A phenylalanine in a surface loop was the landmark of this site, with binder side chains gathered around it. The target was a Nudix hydrolase domain-containing protein from a Candidatus Saccharibacteria bacterium, and the binder was a 112-residue nanobody. Every structure and every effect on binding described here was computed, not measured.

Target sequence: MAKEKLFQVGVKVLITNSEGKILVLDSGKWHLKHQKRHWDIPGGRIQEGHSALDTLRREVEEETGIKKMNNPEFFTAVISNFIEIPVNGRMVGLLLMVYKVTIPKDSKIVLSEEHTGYEWVDKQEAVKRLAYKYPPEFTELLKR

Starting nanobody: EVQLVESGGGLVQAGGSLRLSCVASGIDEISDVLAWYRQPPGNERDWVATIKGGSTYYADSVKGRFTVSRDNAKNTLYLQMNSLEPEDTATYYCWDQELFIWGQGTLVTVSS

Here is the predicted structure of the unmutated complex.
């Protein structure tokens, strides 16, 4: 018989600048010689005792140095591609709650040691870079 | 460049067994989290089994019939498939969850 799928929940943010470019971060653990770079948007998994927005603000500051996001708006929720997480003898998926926010073009980005680069990219490039992790319903929404 | 190459697929009668292998190259040490997925004809890829360190995890549909294992000295991930059923017919893919790398797939066809 089928069982309900369990999930951990992460929060992510599409940060755009006034030119409509989207901030993507390069994961340091994927920055190996001969391996493809793996790009993502800022965010992290919600830990016990913390709200989604508190988690988002903390993760964004840690990863990008951005301390203030004015009125992040909920954008969508999607299941991350091919992520299975072992928890207490069970495999759970990863559900991502994605928010969106606009920040000034000249905002400075200060990466944590876990990331080795960042870029501001247009929507078409963001779709291309995120498709390995984000399902088509997300990347189709991003194109709009 | 890191590559995963599956082998061991083929045609087998229901009730039979096959052992799939996935050899990793281009790395000194294979990733800690490796998995098997399968894609039945005309369908999406479904999770089959995961090995993380010494722990193994299985989809309900294969528990008790399939065993995932690895040989770190050979950089190889295995899937032992027993008591095969026609619904196990699929292309089987090796997945490195830490590097986000797929193998090319190996076709398993189970005839009734």

Numbering runs sequentially along each chain and follows no antibody scheme. That phenylalanine, target Phe82, lay against the binder's framework residues Tyr37, Arg45 and Trp102 and its CDR3 residue Trp95. Binder Trp47 rested on target Glu84 and Met91, and binder Asp60 formed a salt bridge with target Lys3. Each variant was made from the best design up to that point, the parent sequence.

The first mutation, p.Ile101Glu, replaced a CDR3 residue that had no persistent contact with the target. The predicted verdict was a gain. Glu101 packed against target Lys36 and formed a salt bridge with it, which probably outweighed binder Leu99 and Phe100 losing touch with target Trp30. The mutation was kept.

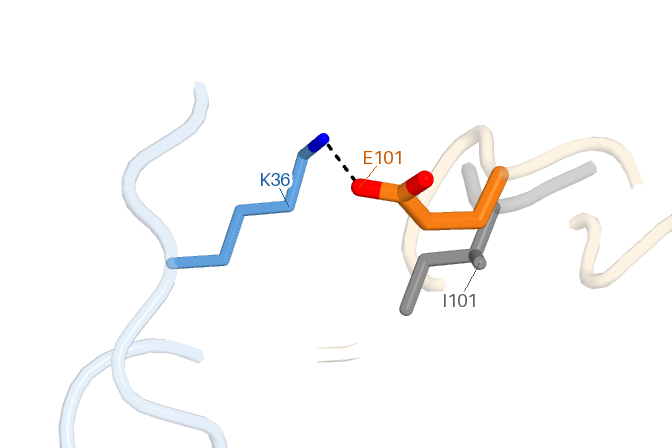
Close-up of p.Ile101Glu beside target Lys36, with the old side chain gray, the new one orange and target residues blue. In every panel, a dashed line is a polar contact in that particular model; only those that persist from model to model count as bonds in the text.

In CDR1, p.Val33His changed another residue without a lasting contact. Set against the parent sequence, this variant was a stronger binder in the model. His33 only grazed target Glu84, Pro86 and Met91, while binder Phe100 left target Lys133. The larger ring may have filled spare room, though such faint contacts explained little. His33 was carried forward.

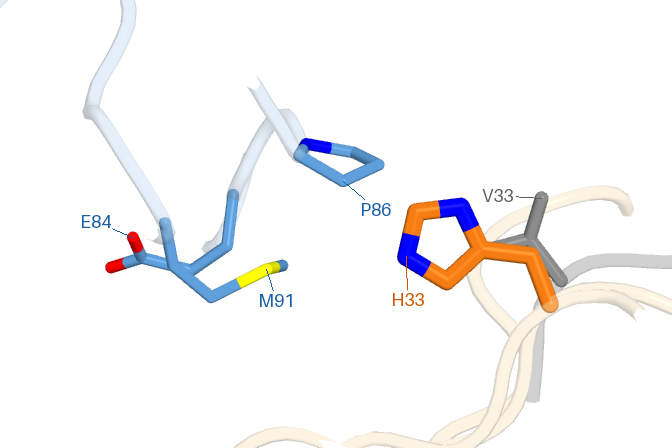
Close-up of p.Val33His with target Glu84, Pro86 and Met91.

Next came p.His33Phe/p.Tyr57Lys/p.Glu98Asp. Besides His33, this replaced CDR2 Tyr57, which lay across target Pro86, Gly89 and Met91, and CDR3 Glu98, which brushed target Trp30. Honestly, the prediction looked like a long step backward. No reliable binding pose emerged. Trading a flat aromatic ring for a flexible, charged lysine was a plausible cause, but the three mutations could not be separated, and the variant was dropped.

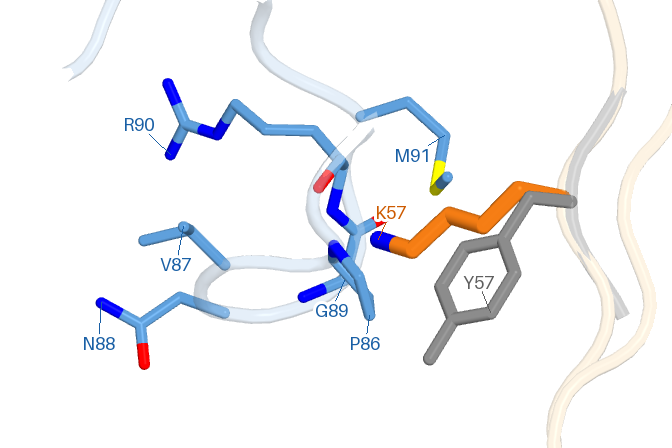
Close-up of p.Tyr57Lys, overlaid on the parent's pose, with the target stretch from Pro86 to Met91.

The mutation p.Thr50Ala trimmed a CDR2 residue that packed against target Met91. For this binder, it was predicted to help binding. Ala50 hardly reached the methionine, but binder His33 now settled against it, while Tyr57 added target Arg90 and Gln97 packed on target Glu84. The smaller side chain seemed to let its neighbours close in, and it joined the parent sequence.

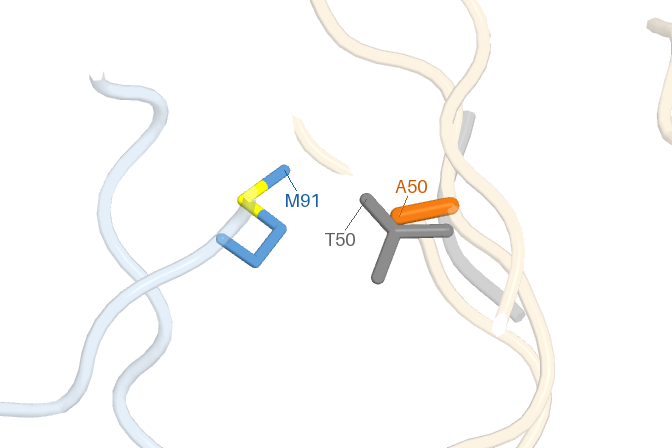
Close-up of p.Thr50Ala with target Met91.

Then p.His33Ala removed the ring lying against target Met91. Following this mutation, the binder was expected to hold the target much less tightly. Ala33 just skimmed target Ile85, and binder Tyr37, Lys52 and Tyr57 lost target Phe82, Pro86 and Arg90 respectively. New contacts, including a salt bridge from binder Glu98 to target Lys33, did not compensate. The histidine probably helped seat this whole face, and it stayed.

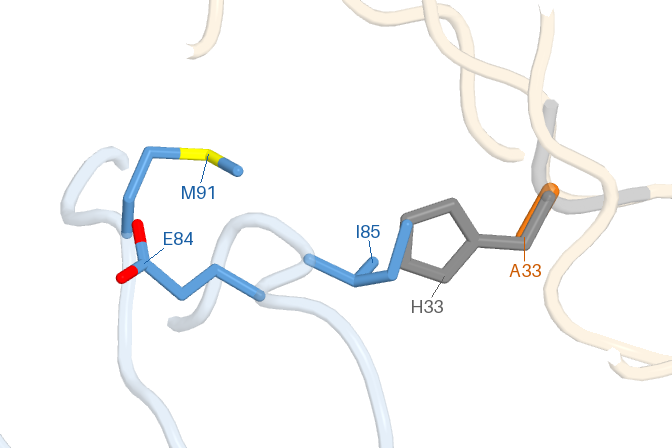
Close-up of p.His33Ala with target Glu84, Ile85 and Met91.

In CDR3, p.Phe100Val replaced a ring nestled among target His38, Ile83 and Tyr132. The predicted affinity showed a steep decline from the parent sequence. The complex could no longer be placed with confidence, presumably because valine was too short to span those three residues. Phe100 remained.

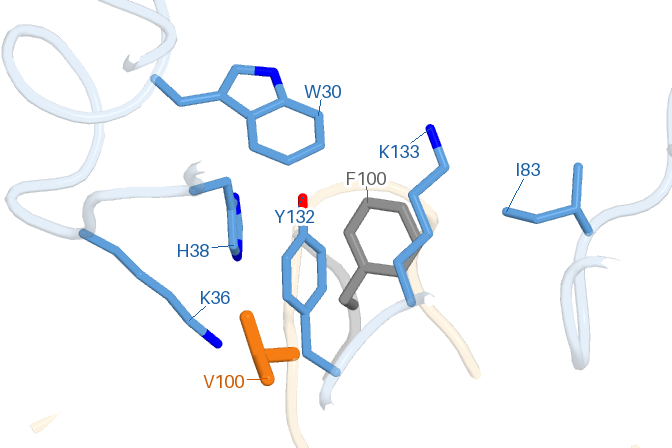
Close-up of p.Phe100Val, overlaid on the parent's pose, with target Trp30, His38, Ile83 and Tyr132.

The variant p.Tyr57Gly/p.Trp95Phe/p.Gln97His altered three contact residues. Tyr57 had covered target Pro86 and Gly89 through Met91. Trp95 had packed on target Phe82 and Gln97 on target Ile83 and Glu84, with hydrogen bonds to the backbones of Phe82 and Glu84 respectively. The computed verdict was a heavy loss. The pose shifted, Gly57 held nothing, Phe95 kept only its packing and His97 merely grazed target Phe82. A new salt bridge from binder Asp46 to target Lys5 did not rescue it. Losing several anchors together probably unseated the binder, and the variant was discarded.

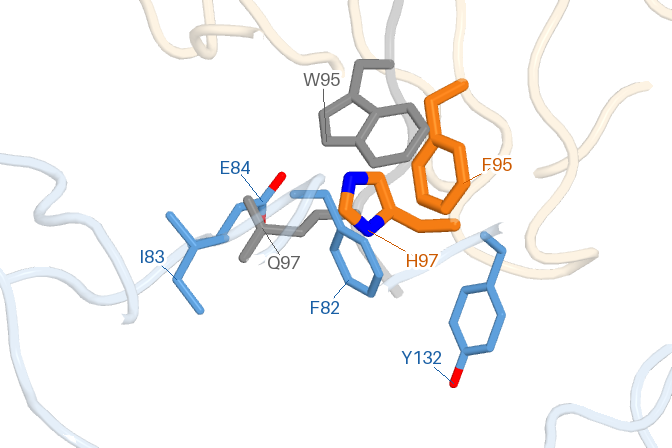
Close-up of p.Trp95Phe/p.Gln97His with target Phe82, Ile83, Glu84 and Tyr132.

On its own, p.Trp95Phe replaced the indole that both packed on target Phe82 and bonded to its backbone. Compared with the parent sequence, this variant was a far weaker binder in the model. Phe95 still touched Phe82, but the hydrogen bond was gone, and binder Gln97 no longer packed on target Glu84. A smaller ring with no polar group apparently fitted poorly here, so Trp95 stayed.

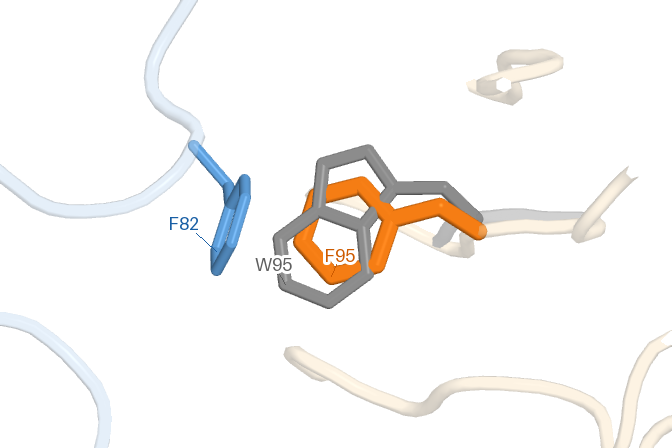
Close-up of p.Trp95Phe with target Phe82.

With p.Phe100Ile, the ring among target His38, Ile83 and Tyr132 gave way to a branched aliphatic chain. Frankly, this looked like a major setback for predicted binding. As with valine, no dependable pose was found, suggesting that hydrophobicity alone could not stand in for the ring's shape and reach. It was not kept.

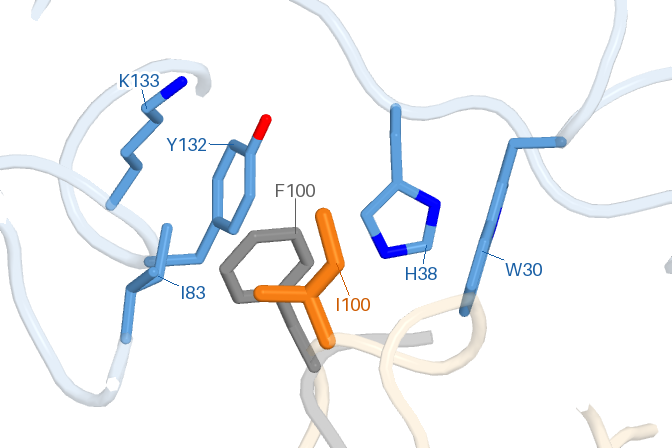
Close-up of p.Phe100Ile with target Trp30, His38, Ile83 and Tyr132.

The mutation p.Gln97Ile removed the CDR3 amide that lay along target Ile83 and Glu84 and bonded to the latter's backbone. For this binder, it severely hindered predicted binding. The model gave no convincing complex. Isoleucine cannot hydrogen-bond through its side chain, and its branching may also have crowded the target loop. Gln97 was retained.

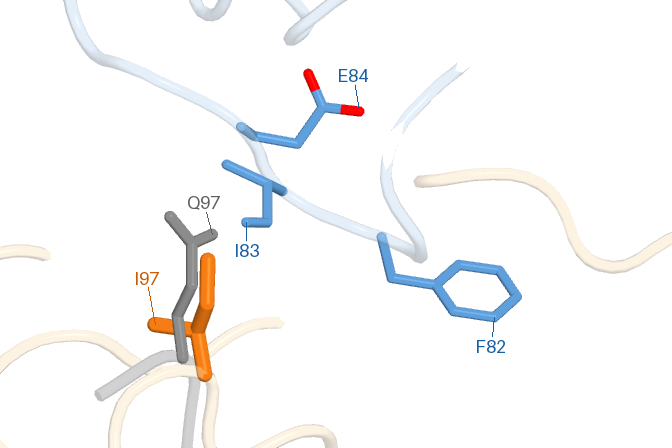
Close-up of p.Gln97Ile with target Phe82, Ile83 and Glu84.

Next, p.Glu101Asp shortened the acid that packed and paired with target Lys36. After this mutation, the binder was expected to bind far less tightly. Asp101 kept the salt bridge but lost the packing. Glutamate's extra methylene probably let it lie along the lysine, although the penalty was large for so small a change in contacts. Glu101 stayed.

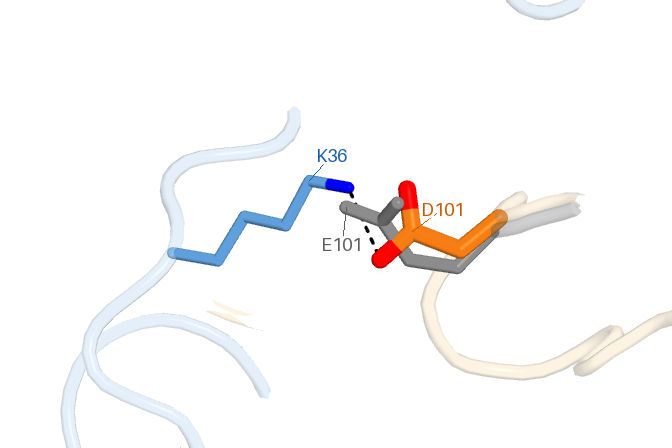
Close-up of p.Glu101Asp with target Lys36.

The CDR3 mutation p.Leu99Tyr replaced a residue that packed on target His34 and made backbone hydrogen bonds to target Lys36 and His38. Computed affinity declined from that of the parent sequence. Tyr99 held only the bond to His38, perhaps because the long ring could not tuck against the helix carrying His34. Leu99 was retained.

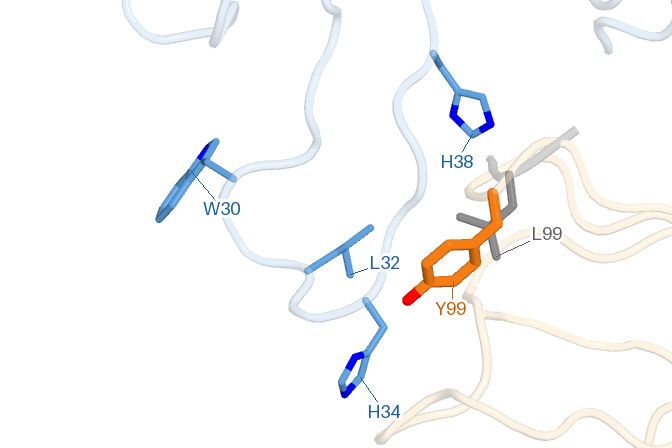
Close-up of p.Leu99Tyr with target Trp30, Leu32, His34 and His38.

In p.Lys52Val/p.Ser55Thr/p.Glu98Asp, CDR2 Lys52 had rested on target Pro86, CDR2 Ser55 had no stable contact, and Glu98 had brushed target His38. The predicted verdict was a gain. Val52 lightly touched target Pro86 and Met91, Thr55 stayed clear, and Asp98 packed on target Trp30, while binder Gln97 lost its packing on target Glu84. The Trp30 contact may have helped, as might removing a charge beside nonpolar residues, but no mutation was isolated. All three entered the parent sequence.

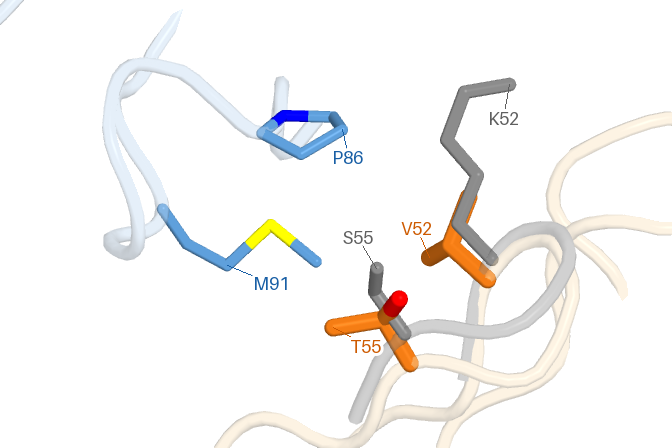
Close-up of p.Lys52Val/p.Ser55Thr with target Pro86 and Met91.

The variant p.Asp28Ala/p.Leu99Asn/p.Phe100Trp changed a CDR1 residue with no firm contact, the leucine engaging target His34 and His38, and the ring among target His38, Ile83 and Tyr132. Against the parent sequence, it was modelled as a much weaker binder. Ala28 remained free and Asn99 only skimmed target Gln35 and His38, although Trp100 kept the old partners and added target Asn81 and Lys133. Either losing the leucine's hold or crowding by the indole could have been responsible. None was adopted.

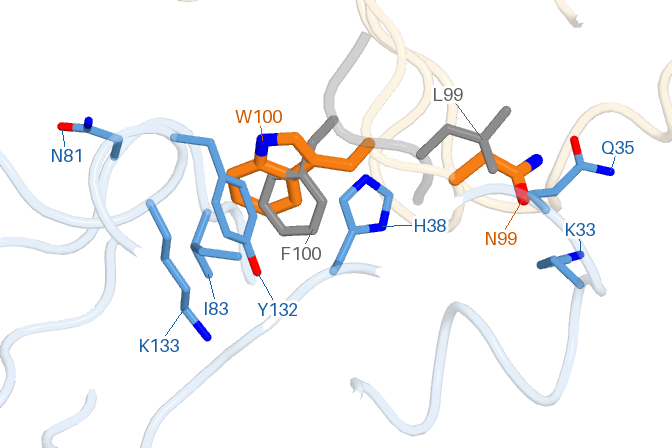
Close-up of p.Leu99Asn/p.Phe100Trp with target Gln35, His38, Asn81, Ile83, Tyr132 and Lys133.

The reversion p.Ala50Thr enlarged the residue that just reached target Met91. In truth, the prediction looked like a step backward. Thr50 packed on Met91 again and binder Val52 on target Pro86, but binder Trp47 lost target Glu84. Here too, the extra bulk seemed to come at a neighbour's expense, and Ala50 stayed.

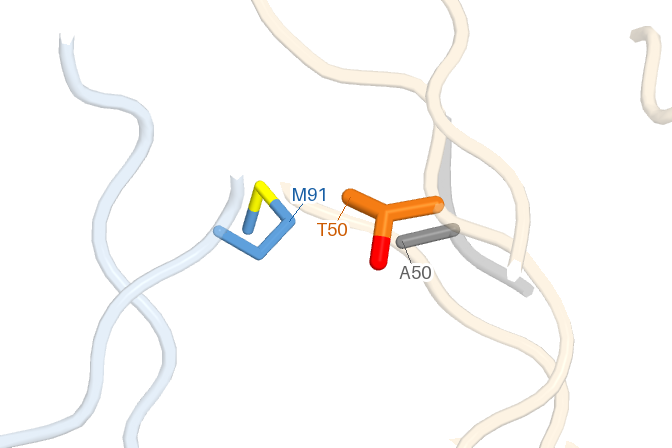
Close-up of p.Ala50Thr with target Met91.

The mutation p.Trp95Tyr replaced the indole packed and hydrogen-bonded against target Phe82. For this binder, it was roughly neutral for predicted binding. Tyr95 kept the packing without the hydrogen bond, so that bond alone could not explain why phenylalanine had fared badly. The hydroxyl's added reach or polarity may have mattered, though the contacts did not show how. The parent sequence was unchanged.

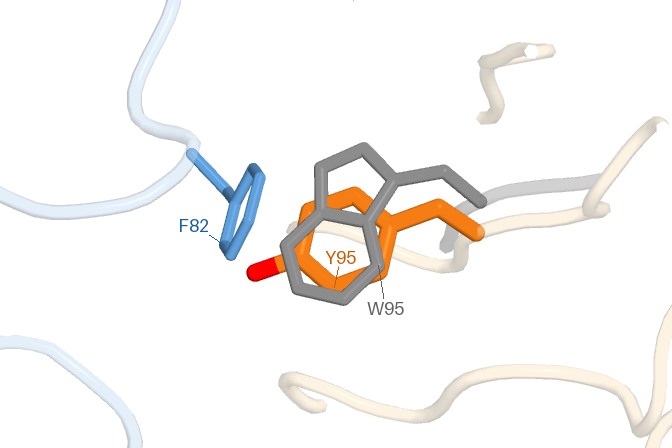
Close-up of p.Trp95Tyr with target Phe82.

The best design overall was p.Val33His/p.Thr50Ala/p.Lys52Val/p.Ser55Thr/p.Glu98Asp/p.Ile101Glu. It was predicted to bind far better than the starting nanobody, through a confidently modelled interface that also included a salt bridge from binder Glu29 to target Lys33.

Final nanobody: EVQLVESGGGLVQAGGSLRLSCVASGIDEISDHLAWYRQPPGNERDWVAAIVGGTTYYADSVKGRFTVSRDNAKNTLYLQMNSLEPEDTATYYCWDQDLFEWGQGTLVTVSS

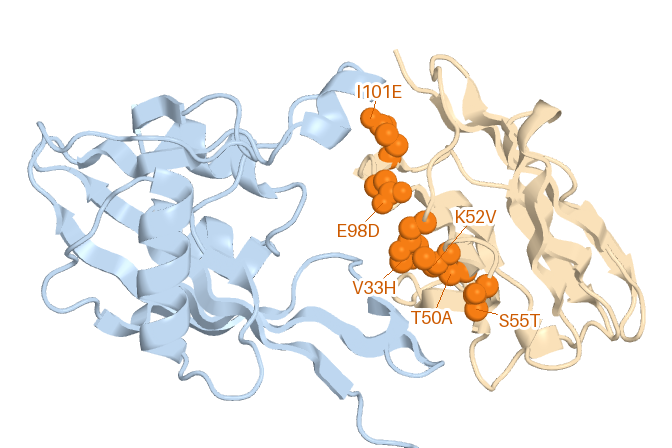
The final complex, with the target pale blue, the binder pale orange and side chains that differ from the start as orange spheres.

The predictions favored a binder that enclosed target Phe82 with Tyr37, Arg45, Trp102 and either tryptophan or tyrosine at position 95. Along the rest of CDR3, they favored glutamine at 97 bonding to the backbone of target Glu84, leucine at 99 against target His34, phenylalanine at 100 among target His38, Ile83 and Tyr132, and glutamate at 101 reaching target Lys36. Around target Met91, they preferred histidine at 33 with a small alanine at 50. Tyr57 covered the same patch, though it was never changed alone, and Val52, Thr55 and Asp98 were supported only as a set.

The mutations to avoid, by these models, were phenylalanine at 95, isoleucine at 97, tyrosine at 99, valine or isoleucine at 100, aspartate at 101, alanine at 33 and threonine at 50. At this site, keeping the right charge or hydrophobicity was not enough for predicted binding unless the side chain's length and shape also fitted.